The target was a RES domain-containing protein from Cytophagales: MDCYRIVLRTHAATPLGFGQGAGRWNSRLHPVIYASSSVSLAMTEYLCIKGHALLESPWSLLTYRVQGDIPYLETDSLPKGWDTRPYALISQQLGDDWQRRQTSVALKVPSARLLLSAYPREHNVVLNPFHPEFLSKVKVKAVEDLYFHLNNWATGKSNPVR

The starting antibody Fv, numbered sequentially along each chain, was: VH: EVQLVESGGGLVQPGRSLRLSCAASGFDFEYYIMHWVRQVPGKGLEWVSGILPDGSPIGYVKSVKGRFTISRDNAKNSLYLQMNSLRAEDTALYYCVKLLFYEDDTEDFDSWGQGTLVTVSS VL: DIQMTQSPSTLSASVGDRVTITCRASQSIFRAVAWYQQKPGKAPKFLIYKASSLARGTPSRFSGSGDGTEFSLTISSLQPDDFATYYCLELYQPLFTFGQGTKVEIK

Here is the predicted structure of the unmutated complex.
Amino acid sequence: MDCYRIVLRTHAATPLGFGQGAGRWNSRLHPVIYASSSVSLAMTEYLCIKGHALLESPWSLLTYRVQGDIPYLETDSLPKGWDTRPYALISQQLGDDWQRRQTSVALKVPSARLLLSAYPREHNVVLNPFHPEFLSKVKVKAVEDLYFHLNNWATGKSNPVR
Amino acid sequence: EVQLVESGGGLVQPGRSLRLSCAASGFDFEYYIMHWVRQVPGKGLEWVSGILPDGSPIGYVKSVKGRFTISRDNAKNSLYLQMNSLRAEDTALYYCVKLLFYEDDTEDFDSWGQGTLVTVSS
Amino acid sequence: DIQMTQSPSTLSASVGDRVTITCRASQSIFRAVAWYQQKPGKAPKFLIYKASSLARGTPSRFSGSGDGTEFSLTISSLQPDDFATYYCLELYQPLFTFGQGTKVEIK
Repeated sequence: MDCYRIVLRTHAATPLGFGQGAGRWNSRLHPVIYASSSVSLAMTEYLCIKGHALLESPWSLLTYRVQGDIPYLETDSLPKGWDTRPYALISQQLGDDWQRRQTSVALKVPSARLLLSAYPREHNVVLNPFHPEFLSKVKVKAVEDLYFHLNNWATGKSNPVR
Repeated sequence: EVQLVESGGGLVQPGRSLRLSCAASGFDFEYYIMHWVRQVPGKGLEWVSGILPDGSPIGYVKSVKGRFTISRDNAKNSLYLQMNSLRAEDTALYYCVKLLFYEDDTEDFDSWGQGTLVTVSS
Repeated sequence: DIQMTQSPSTLSASVGDRVTITCRASQSIFRAVAWYQQKPGKAPKFLIYKASSLARGTPSRFSGSGDGTEFSLTISSLQPDDFATYYCLELYQPLFTFGQGTKVEIK
């Protein structure tokens, strides 16, 4: 399957690079790569996180192709509070256990930005860059410039006219 | 100030064991991937092994796999390399290394220790 | 595993010369290459990351280039301090691989 990741354009030079930061499905002890099942979901995730700050930087879209079937986290396995803001230790523990056990290269997880009824049709994908099969199963299919086109709304403090 | 101080090197006979240690300070050691890199005298650099913050090994260079074990103690800010069944070709200067390979931190530079010499000779 | 083939093994040059060292990866690694300088008795020094970005404190006479499988390190005007051994390192994925090294010597 294909999955999609947005990075700063300068970071597209190393498309399998990863940060040491924590996220919803990992602690800082277990570095992973976050991607989405669609470009629109990847953009939605960034719009929700960055807001108007998205317009201050040049972005790139990475397309990964992941070979083989990708397991998904069953909805019955979701702990209470998995979708809280900010994210909490309980969902991180699930992702950390998955990453440490190396049971798969990738894991499909629900997005906290979407209704759970959209899962697993729409989902995020967590990649384990330290899995023994990562290189053989994950390929960089494309690296493309990505532009966010947001409407400017008149609010009483308008942008300069061009 | 980042400091990495290796110890535990020495002269040993083939087939014996050594344990290398690296004391780390000046950074949040428990959150960093750590590495061992060796240099055979008169030759180039060779990555030996790395270890995740949680203590899971990244892997081992083929020539040491099954004989060497990387480990860490985050409470003591220490990195270790257990070297079993030592061979003459393991003779090298062993460096403790915090390598830069994360794309989101361009101001964070890699740091190397001074190295500890391991000599495997009859 | 990714293999890094570095050339030349030894390079003789004079102060003021332009020198170029190359590394070839066994597969595309995009721009996931670092370059190091090492002097005798010293630990390696970080020079360049992401193929072409200068590390803090790297003199501007150093430059890196390349994308995919072919990479180079260039010193535009060799200085006395630049006589050393240089290594490339691939950082595309674990397990990481150094090139064999290039010794830059006084001609």

All structures and effects on binding described here were computational predictions, presumably reasonable but never measured.

With VH F101L, the binder was predicted to bind far worse than the starting design, which remained the parent. The CDR-H3 phenylalanine had rested against target F18, and the leucine variant could not be placed reliably. The aromatic pairing may have mattered in this background.

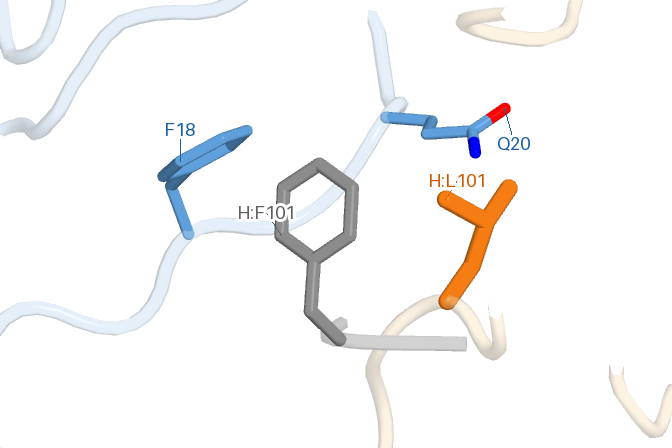
VH F101L on the parent's pose near target F18 and Q20, with the old side chain gray, the new one orange and target residues blue. These views use one predicted model apiece and draw its polar contacts as dashes; the text counts only contacts that most of the models share.

Predicted binding, given VH D54I + VH S56E + VH E103S + VL A32K, dropped sharply, and the swaps were discarded. VH D54 had hydrogen-bonded to target H30, VH E103 had contacted target H11 and G17, and VL A32 had lain against target T14. VH S56 had no steady partner. No dependable complex emerged, and no single swap could be blamed.

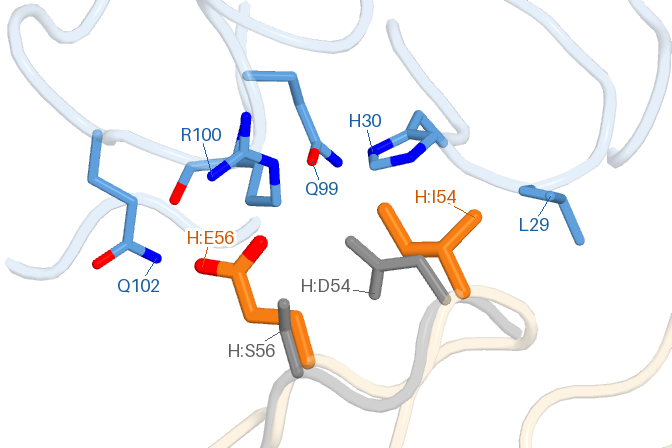
VH D54I + VH S56E on the parent's pose, near target L29, H30 and Q99.

The predicted change for VH Y31P + VH Y32I + VH I33L + VH Y102F was an increase in binding, making this variant the parent. VH L33 still met target F18 and F130, but VH P31 lost target L29, VH I32 only grazed target Q20, and VH F102 lacked the former hydrogen bond to that glutamine. Gains nearby may have compensated: VH D28 formed a salt bridge with target R28, VH E30 reached target L29, and VH F101 reached target L16.

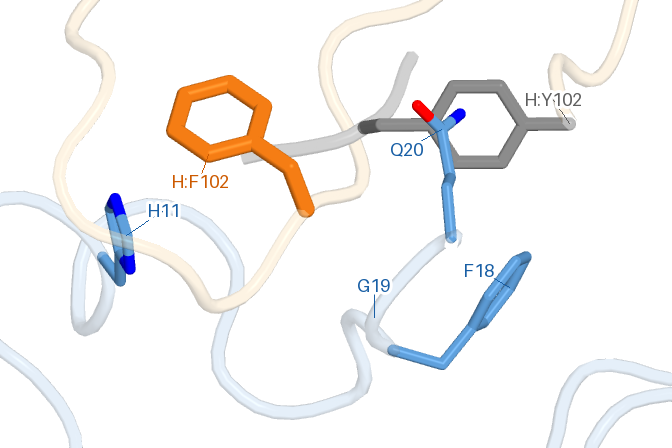
VH Y102F beside target H11, F18, G19 and Q20.

When VH P31Y + VH F101L + VH F102Y + VL P94A were made, the binder was expected to bind better, and all were carried forward. VH Y31 recovered target L29, VH Y102 settled against target R5, H11, G17 and F18, and VL A94 met target F130. These gains apparently outweighed losses that included the VH D28 salt bridge. VH L101 kept contact with target F18, suggesting that its earlier cost depended on the surrounding residues.

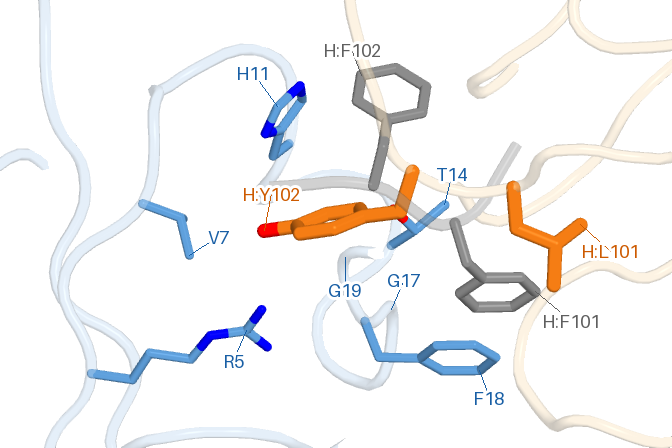
VH F102Y + VH F101L among target R5, H11, G17 and F18.

Modelled binding fell steeply with VH I32V + VH L100I + VH Y102L + VL A94L, so the parent stood. The variant had no reliable placement. Leucine plausibly could not replace the broad ring of VH Y102 against target R5, H11, G17 and F18, although added bulk at VL 94, beside target F130, could also have contributed.

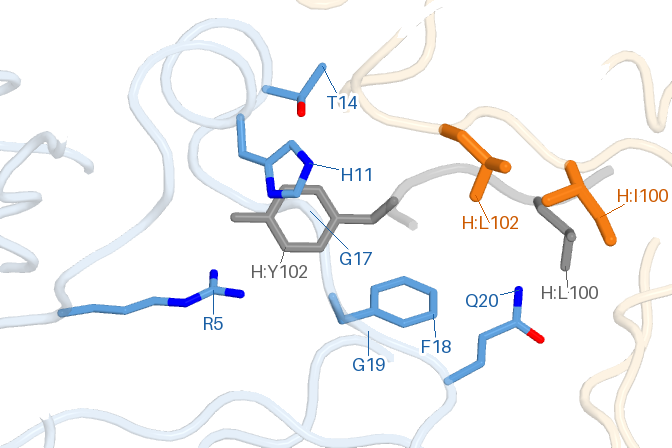
VH Y102L + VH L100I on the parent's pose, near target R5, H11, F18 and Q20.

For VH L52I, the computed effect was stronger binding, and the swap was kept. Both isomers touched target F130, but VH P53 now reached target P31, and VH D54 formed a backbone-to-backbone hydrogen bond with target L29. Branching closer to the main chain may have seated CDR-H2 more favorably.

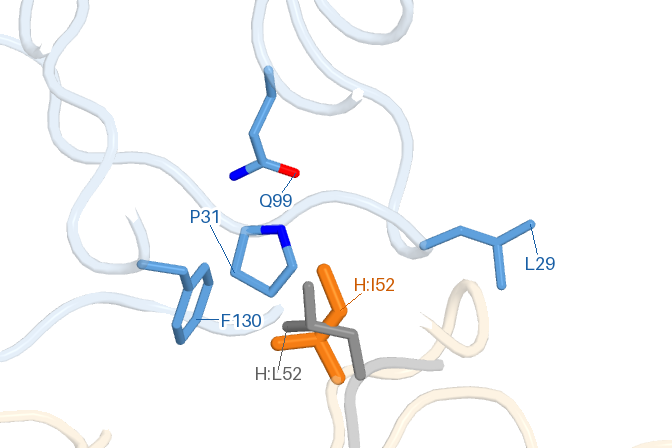
VH L52I beside target L29, P31 and F130.

With VH L33I + VH L101F + VL R31E + VL A94P, the binder was predicted to bind worse, and the parent was retained. VH I33 and VL P94 met target F18 but lost target F130, while VH F101 lay against target T14. VL E31 lost steady contact, and the backbone hydrogen bonds from VL 31 and VL 32 to target A13 both disappeared, probably loosening CDR-L1.

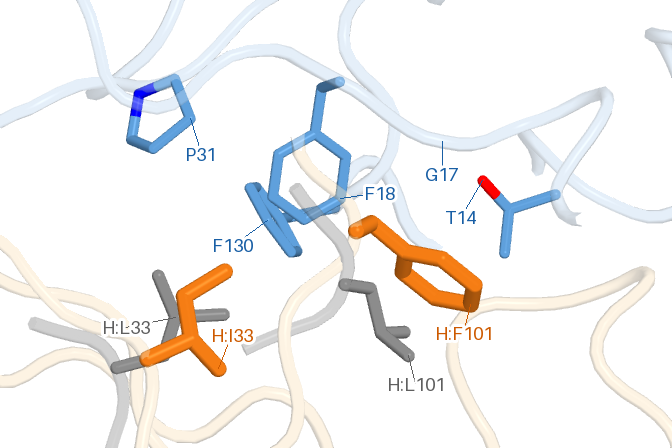
VH L33I + VH L101F near target T14, F18 and F130.

Predicted binding, given VH E30Y + VH Y31T + VL F30W + VL K50S, declined, and the variant was set aside. VH Y30 only brushed target L29, as the glutamate had, and the shorter VH T31 lost that leucine. VL S50 gave up the lysine's hydrogen bond to the backbone of target T10. The larger VL W30 added target A142, apparently too little to compensate.

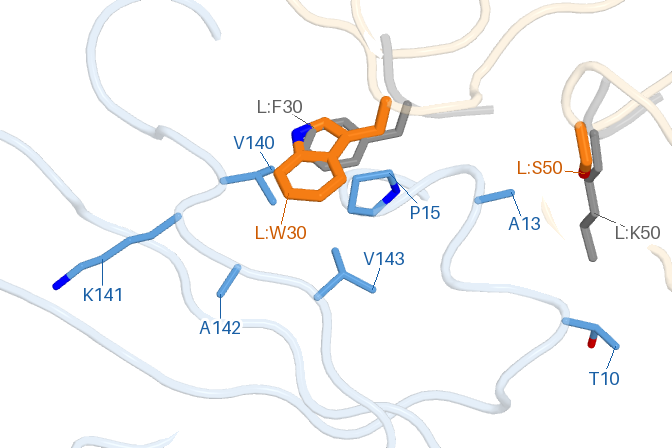
VL F30W + VL K50S near target T10, A13, P15 and A142.

The modelled result of VH Y31T + VH L33R + VL F30L + VL A32L was a large decrease in binding, leaving the parent unchanged. With no trustworthy complex, only the old contacts offered clues. VH R33 would have brought a charge against target F18 and F130, and VL L32 might have crowded the close approach to target A13 and T14.

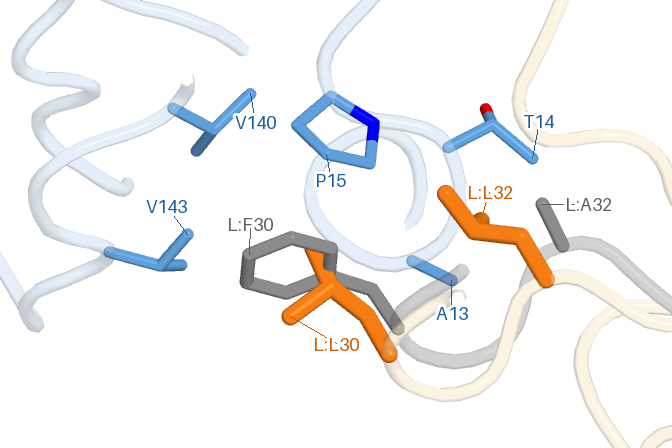
VL F30L + VL A32L on the parent's pose, near target A13, T14, P15 and V140.

When VH P53V alone was made, the binder was expected to bind far worse, so proline stayed. Valine still touched target L29 but lost target P31, and neighboring VH D54 lost both its packing and its backbone hydrogen bond with target L29. The proline ring probably held the loop in a shape that allowed these contacts.

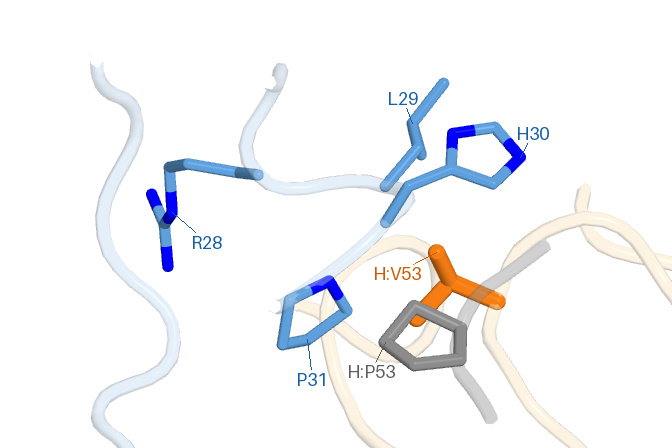
VH P53V beside target R28, L29, H30 and P31.

Computed binding stayed about level with VL A94V, which was not adopted. Valine kept target F130 and added target F18, while VH Y102 reached target T14. The site seemed to accommodate a slightly larger nonpolar group without rewarding it.

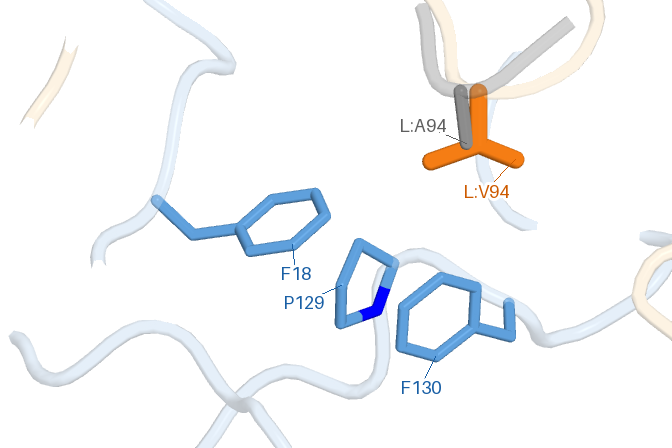
VL A94V beside target F18, P129 and F130.

The predicted change for VH Y31F + VL F30P + VL A32S + VL K50T was a large loss of binding, and none was kept. VL F30 had covered target P15, V140 and V143, while VL A32 and VL K50 had hydrogen-bonded to the target backbone. Proline may have both uncovered that hydrophobic patch and distorted CDR-L1, but the variant's placement was too uncertain to tell.

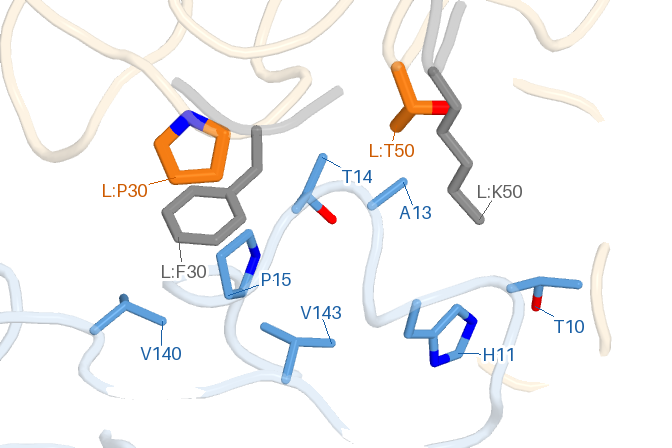
VL K50T + VL F30P on the parent's pose, near target T10, A13, P15 and V140.

With VH D110H + VL R31K, the binder was predicted to bind better and became the parent. VL K31 preserved the arginine's contacts with target A13, and VH 110 had no steady partner before or after, so direct contacts did not explain the gain. The effect may have been indirect: VH Y102 gained a hydrogen bond to target R5, and VH I32 and VH L101 settled against target Q20 and F18, respectively.

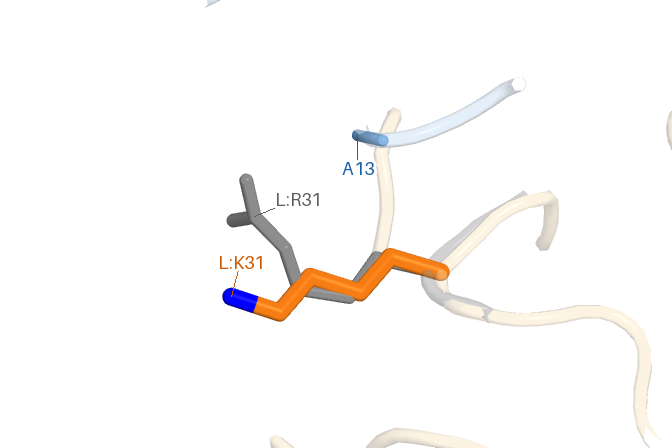
VL R31K beside target A13.

Expected binding, given VH L100D + VH L101F + VL F30Y + VL Q93G, dropped greatly, and the parent stood. No convincing arrangement was found. VH D100 put a charge where leucine had lain against target Q20, and VL Y30 brought a hydroxyl to the nonpolar target P15, V140 and V143. Either could have hurt, as could the other swaps.

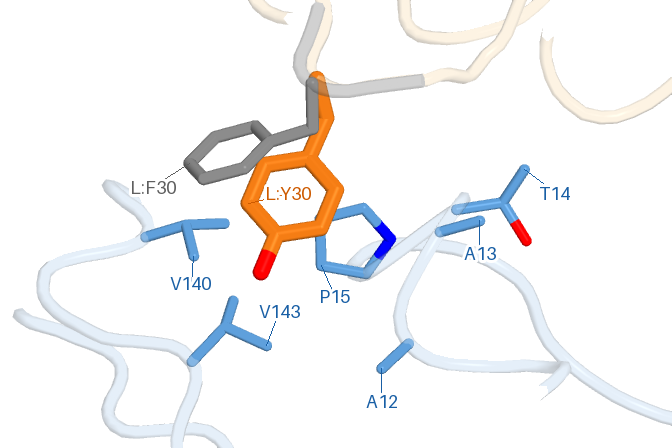
VL F30Y on the parent's pose, near target P15, V140 and V143.

For VH L33F + VH Y102K, the computed effect was much weaker binding, and the variant was dropped. VH K102 only skimmed target F18 and Q20, losing the tyrosine's broad packing and its hydrogen bond to target R5, whose charge may also have repelled lysine. VH F33 added target Q20 and P31 but possibly displaced CDR-H2, since VH P53 lost target P31 and VH D54 lost its backbone bond to target L29.

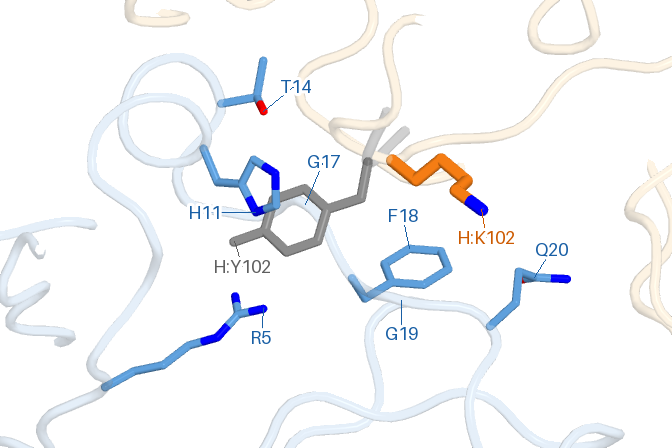
VH Y102K near target R5, H11, F18 and Q20.

The best design carried VH Y32I + VH I33L + VH L52I + VH F101L + VH D110H + VL R31K + VL P94A. It had a confidently modelled interface and was predicted to bind far better than the start: VH: EVQLVESGGGLVQPGRSLRLSCAASGFDFEYILMHWVRQVPGKGLEWVSGIIPDGSPIGYVKSVKGRFTISRDNAKNSLYLQMNSLRAEDTALYYCVKLLLYEDDTEDFHSWGQGTLVTVSS VL: DIQMTQSPSTLSASVGDRVTITCRASQSIFKAVAWYQQKPGKAPKFLIYKASSLARGTPSRFSGSGDGTEFSLTISSLQPDDFATYYCLELYQALFTFGQGTKVEIK

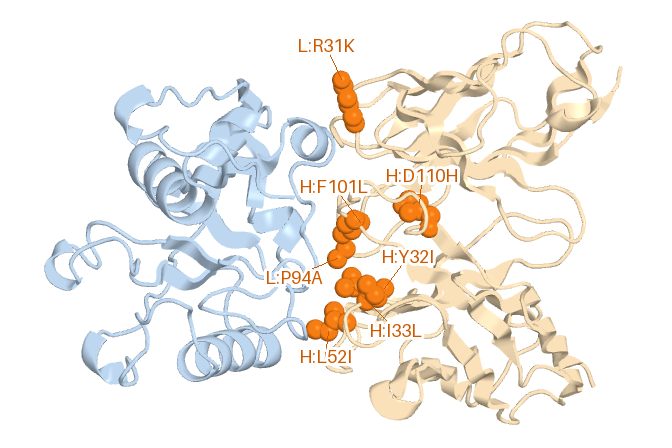
The final complex, with the target pale blue, the binder pale orange and side chains differing from the start as orange spheres.

Overall, the predictions favored moderately sized nonpolar side chains around target F18 and F130: VH L33, VH I52, VH I58 and VH L101, with alanine or valine at VL 94. VH L101 suited this surface only alongside other swaps. Aromatic rings were favored at VH Y102, against target R5, H11 and G17 to G19; at VH Y31, against target R28 and L29; and at VL F30, over target P15, V140 and V143. Loop shape also appeared to matter, with VH P53 supporting the backbone bond from VH D54 to target L29, and a basic VL 31 and small VL A32 bonding through their backbones to target A13.

The predictions disfavored valine in place of VH P53 and, on the less certain evidence of combined swaps, new charges at VH 33 or VH 100, a non-aromatic VH 102, an acidic VL 31 and larger residues at VL 32. Extra contacts from bigger side chains brought no predicted benefit when the loops' backbone hydrogen bonds were lost.